Researcher: The target is the bacterial 3-deoxy-D-manno-octulosonate 8-phosphate phosphatase KdsC.

Target sequence: MKEIKLIVYDFDGVMTDNHVFVDENGKETVMVNRGDGWGVNMIRALGIRQVIISTEVNPVVEKRANKLKLDVIHGVDDKRITLIKYCEQEGIDLQDVMYIGNDLNDYEAMNVVGVKGVPADAEPEVKKIADWVSRKNGGDGVVRDLARTLSEVASV

Starting minibinder: QEEEERNERILEKAMPEVEFEDEAEKEEFRRMFYRLRSSNAAKYFREAVKASKNGDFTAFAAARQ

In silico complex, binder last:
Amino acid sequence: MKEIKLIVYDFDGVMTDNHVFVDENGKETVMVNRGDGWGVNMIRALGIRQVIISTEVNPVVEKRANKLKLDVIHGVDDKRITLIKYCEQEGIDLQDVMYIGNDLNDYEAMNVVGVKGVPADAEPEVKKIADWVSRKNGGDGVVRDLARTLSEVASV
Amino acid sequence: QEEEERNERILEKAMPEVEFEDEAEKEEFRRMFYRLRSSNAAKYFREAVKASKNGDFTAFAAARQ
Repeated sequence: MKEIKLIVYDFDGVMTDNHVFVDENGKETVMVNRGDGWGVNMIRALGIRQVIISTEVNPVVEKRANKLKLDVIHGVDDKRITLIKYCEQEGIDLQDVMYIGNDLNDYEAMNVVGVKGVPADAEPEVKKIADWVSRKNGGDGVVRDLARTLSEVASV
Repeated sequence: QEEEERNERILEKAMPEVEFEDEAEKEEFRRMFYRLRSSNAAKYFREAVKASKNGDFTAFAAARQ
């Protein structure tokens, strides 16, 4: 039996709903969900490491990660390569990783991890390979829903 | 006994990091934490997640033996 040692979150479409407010100066604002703070802190309390890996260059990703006290790697070109390098540096076996993604650029990274998760509104291609499908759409508290799922199973 | 005190210290560190809407949500967090700790959910996480998808808890129950 191998326990999960790391959960990797995509940001856009998992911790957000993929909508962006854009003002006339090009400033972008996203909406995040308090339930992810609830979920991240529950999972941290269980002793599981967590990181955000995102292609997004906008500083909002880092600001949200810092608020949640999460490691973050953003502005990446290839999520699979980045994930592999991170796990090598941290001494983490990819089979002990859960990756939560929602879109085609997550597909290759999801295929190399032990557990694959998606929000309810994820793209069909990634949903098809998922081990866990959240009851929540991206931005609606996917990480809290993960914690609740574990609790519901634990009570059986 | 020592495990209960360790769990309480972990919870005391975690709860201030969460923005609770009310006392009921705070109590839910506490109850869930203890449920997850007593079930060793972190250790059997893979089986728990896969069981939730299929509705089949046999592998999860067996893994916890």

Modeller: All structures and binding outcomes here are computed predictions, not measurements.

Researcher: Evaluate S39A+V49I: better binder, worse, or equivalent?

Modeller: Better, by prediction, so both changes carry forward. Binder A39 touches target A154 as serine did. Binder I49, in helix 3, keeps valine's contact with target W132 and adds D131. Its extra carbon may improve packing, though neither change is tested alone.

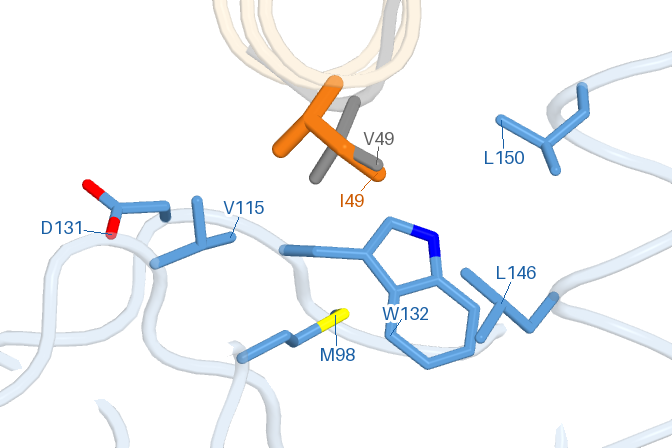
V49I near target V115, D131 and W132, with the old side chain gray, the new one orange and target residues blue. In every panel, a dashed line is a polar contact in that particular model; only those that persist from model to model count as bonds in the text.

Researcher: Should A41I+A42P bind worse than the best design so far?

Modeller: No, it is predicted to bind better, and both changes stay. In helix 3, I41 reaches target L150, whereas alanine had no steady partner. P42 keeps target I48, adds L46 and forms a backbone hydrogen bond with target I4. Together they plausibly cover more hydrophobic surface.

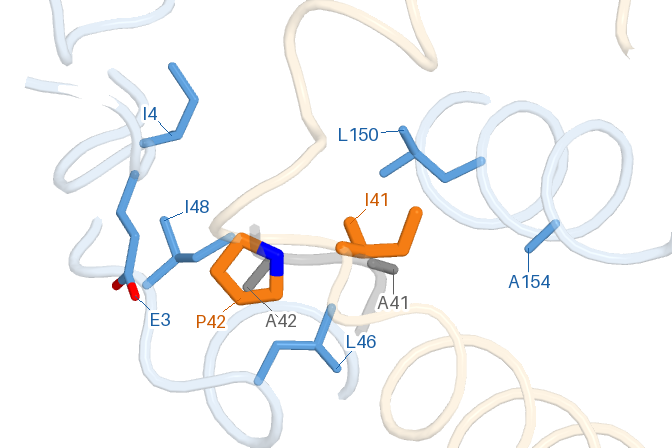
A41I+A42P with target I4, L46, I48 and L150.

Researcher: Is R35E+P42V expected to keep, gain or lose binding?

Modeller: Likely to keep it, so neither change is adopted. Despite its reversed charge, E35 in helix 2 still hydrogen-bonds to target S151. V42 preserves proline's packing and backbone bond, suggesting the ring is dispensable.

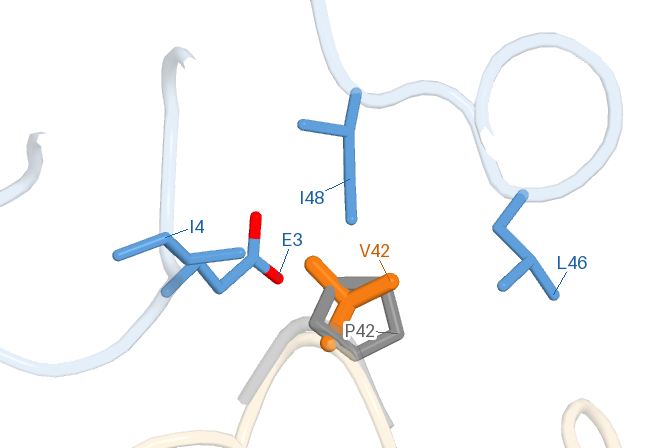
P42V with target E3, I4, L46 and I48.

Researcher: Is P42N+F60D better, worse or equivalent?

Modeller: Predicted worse. Polar N42 hydrogen-bonds to the backbone of target I4 but leaves L46 and I48. In helix 4, D60 loses phenylalanine's packing against target V153 and A154. Both changes remove nonpolar contact, a likely cause.

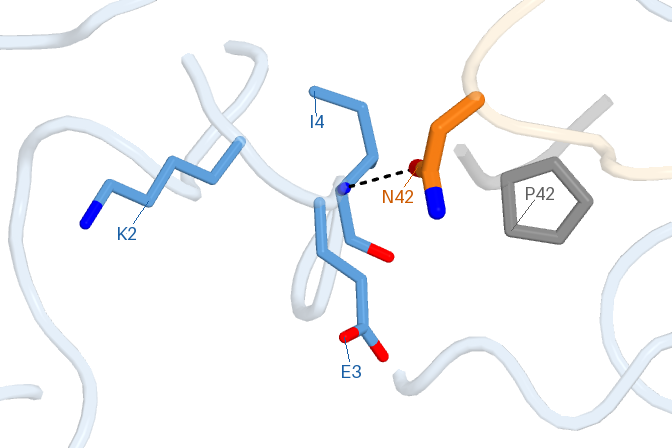
P42N near target K2, E3 and I4, with the old binder laid onto the new pose.

Researcher: Should F20E+R46Y weaken binding?

Modeller: Yes, it is modelled as worse. Binder loop residue 20 loses its ring and its contact with target W38. In helix 3, Y46 only touches target M1, giving up arginine's salt bridge to target D96 and hydrogen bonds to the backbone of M1, K2 and Q95.

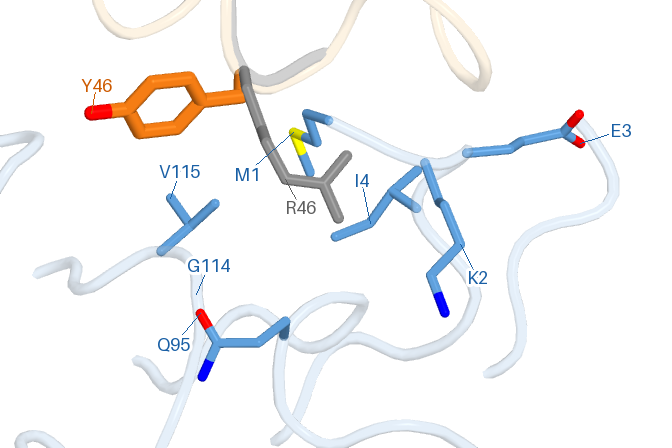
R46Y with target M1, K2 and Q95.

Researcher: Would L36K+A48M keep, gain or lose binding?

Modeller: It is predicted to lose a great deal. L36 in helix 2 sits among target M42, L46, L150 and S151, while A48 in helix 3 meets target V153. The mutant cannot be placed reliably, so its contacts are unknown. A buried charge or crowding by methionine could be responsible.

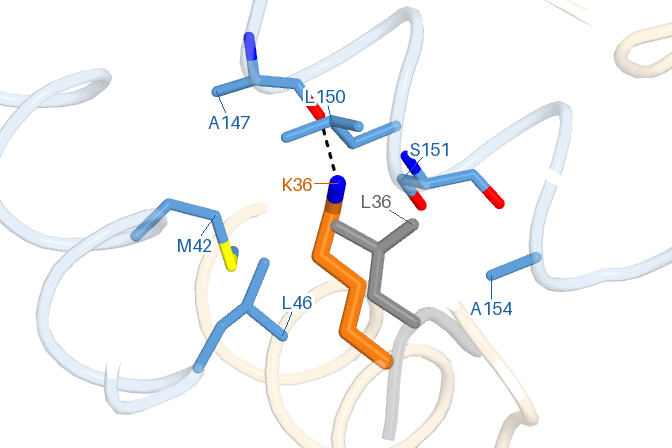
L36K with target M42, L46, L150 and S151.

Researcher: Evaluate F29A+F45Y: better, worse or equivalent?

Modeller: Far worse, by prediction. Shrinking F29 in helix 2 keeps target W38 but loses N41 and M42. Y45 in helix 3 retains only part of phenylalanine's hydrophobic pocket, losing target I7, I48 and L146. Its hydroxyl may suit that pocket poorly, but either change could dominate.

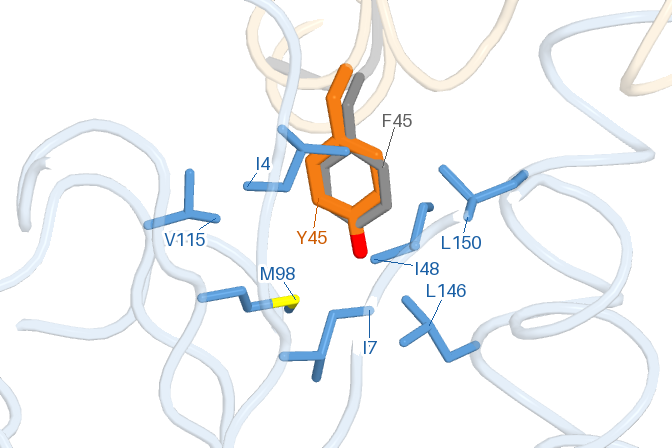
F45Y with target I4, I7, I48, M98 and L150.

Researcher: Should F29W+A48F bind worse than the best design so far?

Modeller: Yes, predicted binding is far worse. Yet binder W29 keeps phenylalanine's partners and adds a hydrogen bond to target W38's backbone, while F48 extends beyond target V153 to L150 and A154. These gains don't explain the result; excess bulk is one possibility.

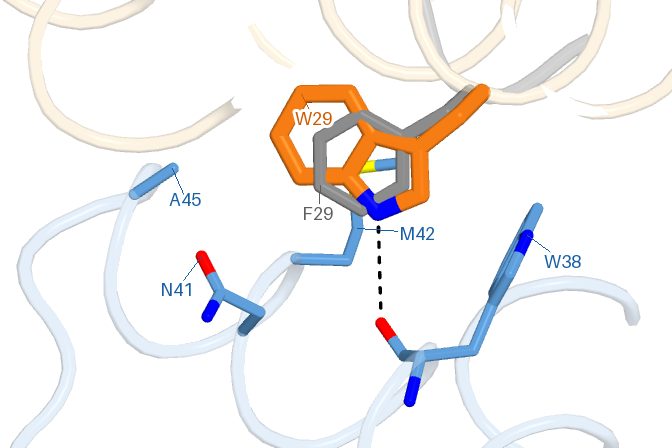
F29W with target W38, N41 and M42.

Researcher: Is P16A+E25D expected to keep, gain or lose binding?

Modeller: Likely to gain, and both changes carry forward. In helix 2, the shorter D25 keeps the salt bridge to target R144 and hydrogen-bonds to W38, where glutamate only packed. Binder position 16 has no steady target contact either way, though removing proline might stabilize helix 1.

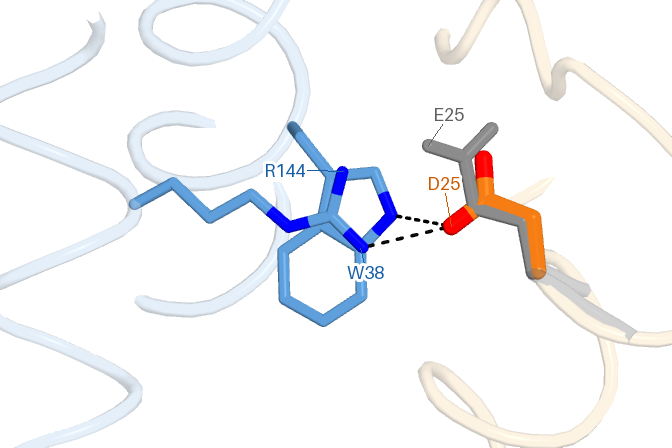
E25D with target W38 and R144.

Researcher: Is K53A+F57Y better, worse or equivalent?

Modeller: Predicted equivalent, and not adopted. A53 in helix 3 loses lysine's hydrogen bond to target A130's backbone and only grazes D131. Y57 in helix 4 keeps target V153 and V156 but loses E152. Those lost contacts appear dispensable.

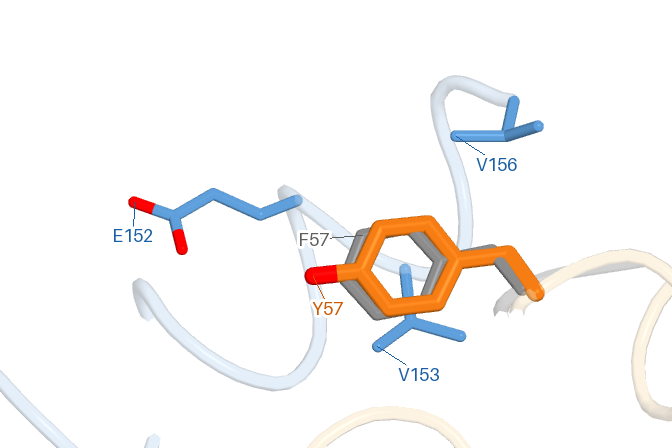
F57Y with target E152, V153 and V156.

Researcher: Should V18L+F60V weaken binding?

Modeller: Yes, by prediction. Binder loop residue L18 keeps target W38 and N41 and adds G37, while neighboring binder E19 loses its salt bridge to target K67. V60 scarcely reaches target V153 and loses A154, so valine may be too small to replace the ring.

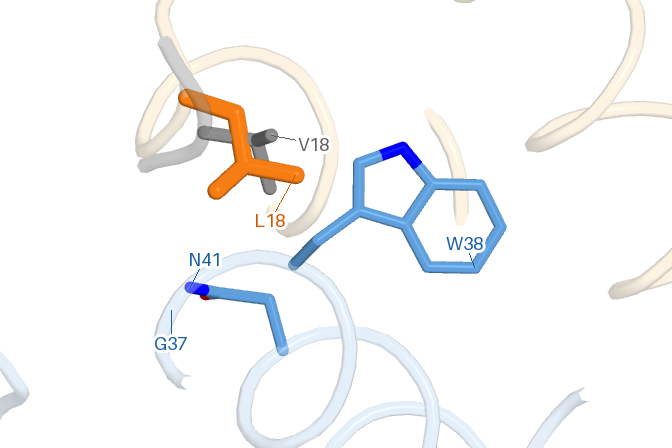
V18L with target G37, W38 and N41.

Researcher: Would P42I+F60W keep, gain or lose binding?

Modeller: It is expected to keep it, and the best design so far stands. I42 retains proline's contacts and adds packing against target I4 and G47. W60 loses target A154 but still covers V153. Both sites seem to tolerate these larger hydrophobic residues.

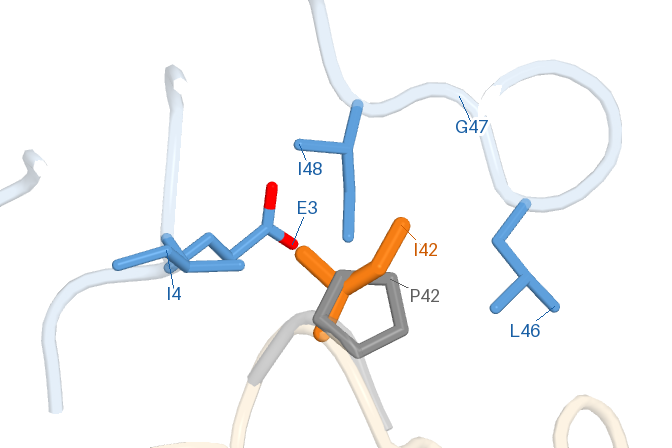
P42I with target I4, L46, G47 and I48.

Researcher: Evaluate I41M+K43F: better, worse or equivalent?

Modeller: Equivalent in the predictions, so neither stays. In helix 3, M41 loses target L46 but keeps L150, perhaps the more useful nonpolar contact. F43 trades lysine's contact with target M1 for E3.

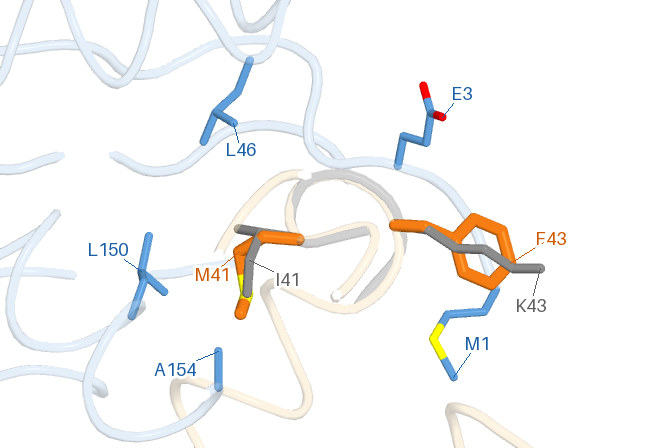
I41M+K43F with target M1, E3, L46 and L150.

Researcher: Should A14L+R46K bind worse?

Modeller: Yes, it is predicted worse. L14 in helix 1 packs against target N41, R44 and A45, where alanine made little contact, but binder I10 loses target A45. K46 still hydrogen-bonds to the target backbone, yet lacks arginine's salt bridge to target D96. Positive charge alone may be insufficient there.

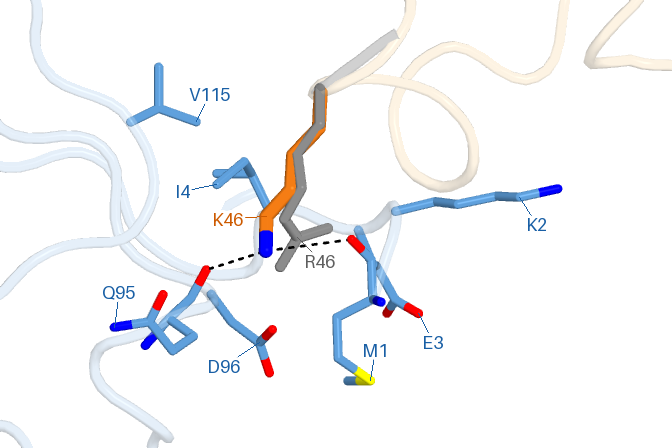
R46K with target M1, K2, Q95 and D96.

Researcher: Is E17N+E19D expected to keep, gain or lose binding?

Modeller: Likely to keep it; neither change is adopted. N17 in helix 1 replaces a salt bridge to target K69 with hydrogen bonds to N41 and K69. The shorter loop residue D19 loses the bridges to target R34 and K67. These charge pairs seem to contribute little, or the new bonds compensate.

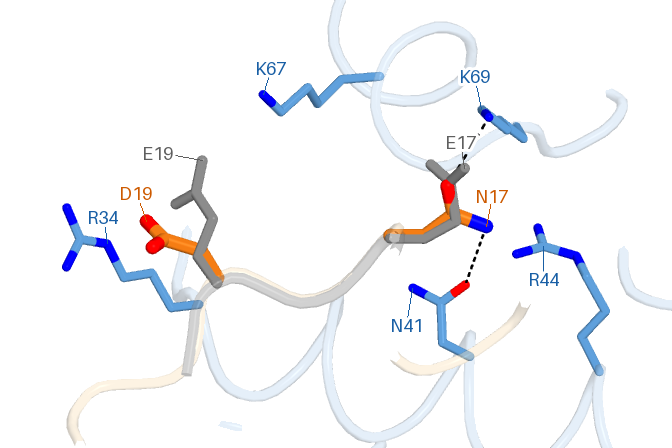
E17N+E19D with target R34, N41, K67 and K69.

Researcher: Is D25T+A48G better, worse or equivalent?

Modeller: Modelled as worse. Neutral T25 loses the salt bridge to target R144 and the hydrogen bond to W38. G48 hardly meets target V153, and glycine may also loosen helix 3. Either change could account for the decline.

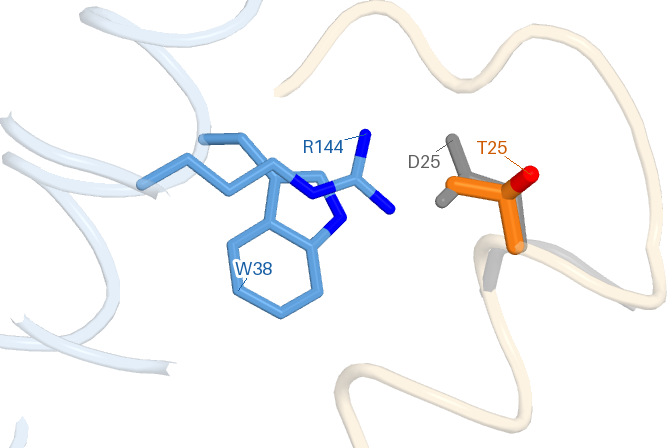
D25T with target W38 and R144.

Researcher: Should E17N+E28Y weaken binding?

Modeller: No, predicted binding is about the same, and the best design so far stands. N17 again hydrogen-bonds to target N41 and K69. Y28 in helix 2 keeps target W38 but gives up the salt bridges to R144 and R148, suggesting this position needs no charge.

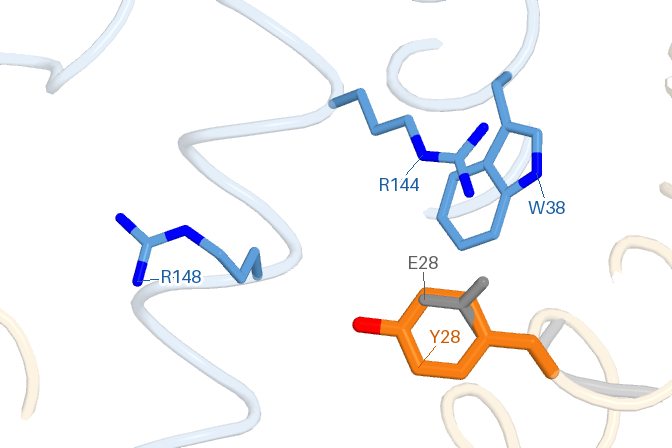
E28Y with target W38, R144 and R148.

Researcher: Would E47W+I49R keep, gain or lose binding?

Modeller: A large loss is predicted. Binder position 47 switches from target M1 to V153. R49 leaves isoleucine's site at target V115, D131 and W132 for G114, and binder P42 loses its backbone bond to target I4. This suggests helix 3 shifts, perhaps because a long, charged side chain fits the largely nonpolar site poorly.

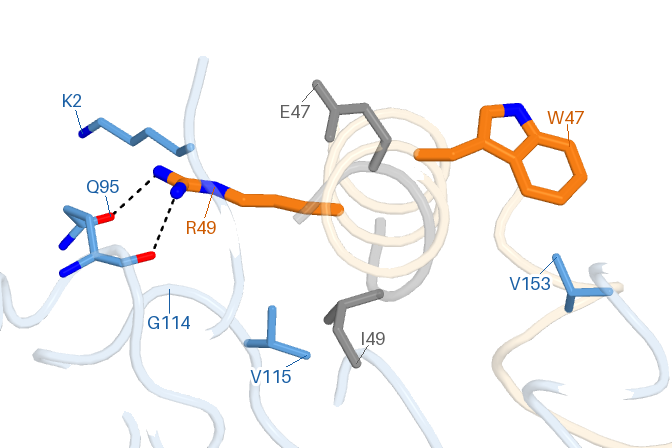
E47W+I49R near target G114, V115 and V153, with the old binder laid onto the new pose.

Researcher: Which design is best overall?

Modeller: The one carrying P16A+E25D+S39A+A41I+A42P+V49I. It is predicted to bind far better than the start, with a confidently modelled interface.

Its sequence: QEEEERNERILEKAMAEVEFEDEADKEEFRRMFYRLRSANIPKYFREAIKASKNGDFTAFAAARQ

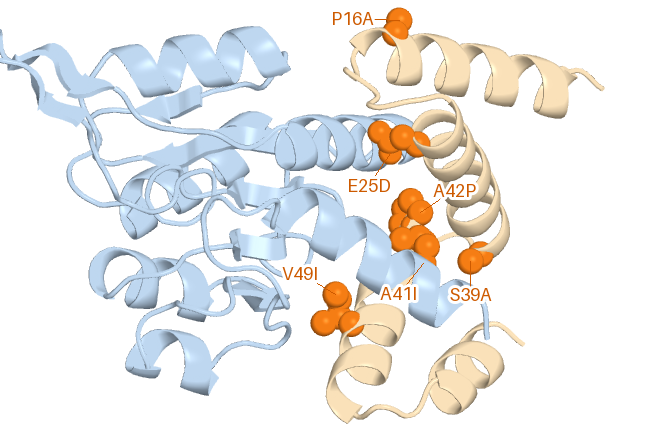
The final complex, with the target pale blue, the binder pale orange and side chains that differ from the start as orange spheres.

Researcher: What does this target want from a binder?

Modeller: The predictions favor closely fitted hydrophobic side chains on helices 2 and 3, though paired changes leave individual roles inferred. Binder F29, M32 and L36 together cover target W38, M42 and L46, while binder F45 fills the pocket around target I4, I7 and M98. Around these, the favored choices are nonpolar residues at binder positions 41 and 42, a small alanine at 48, isoleucine at 49 and an aromatic ring at 60. The favored polar anchors are binder D25, facing target W38 and R144, and binder R46, facing target D96. Charges at binder positions 17, 19, 28, 35 and 53 appear replaceable.

The predictions argue against charge at binder positions 36, 49 or 60, polar groups at 42 or 45, shrinking or enlarging 29 and 48, and giving up F20 or either polar anchor.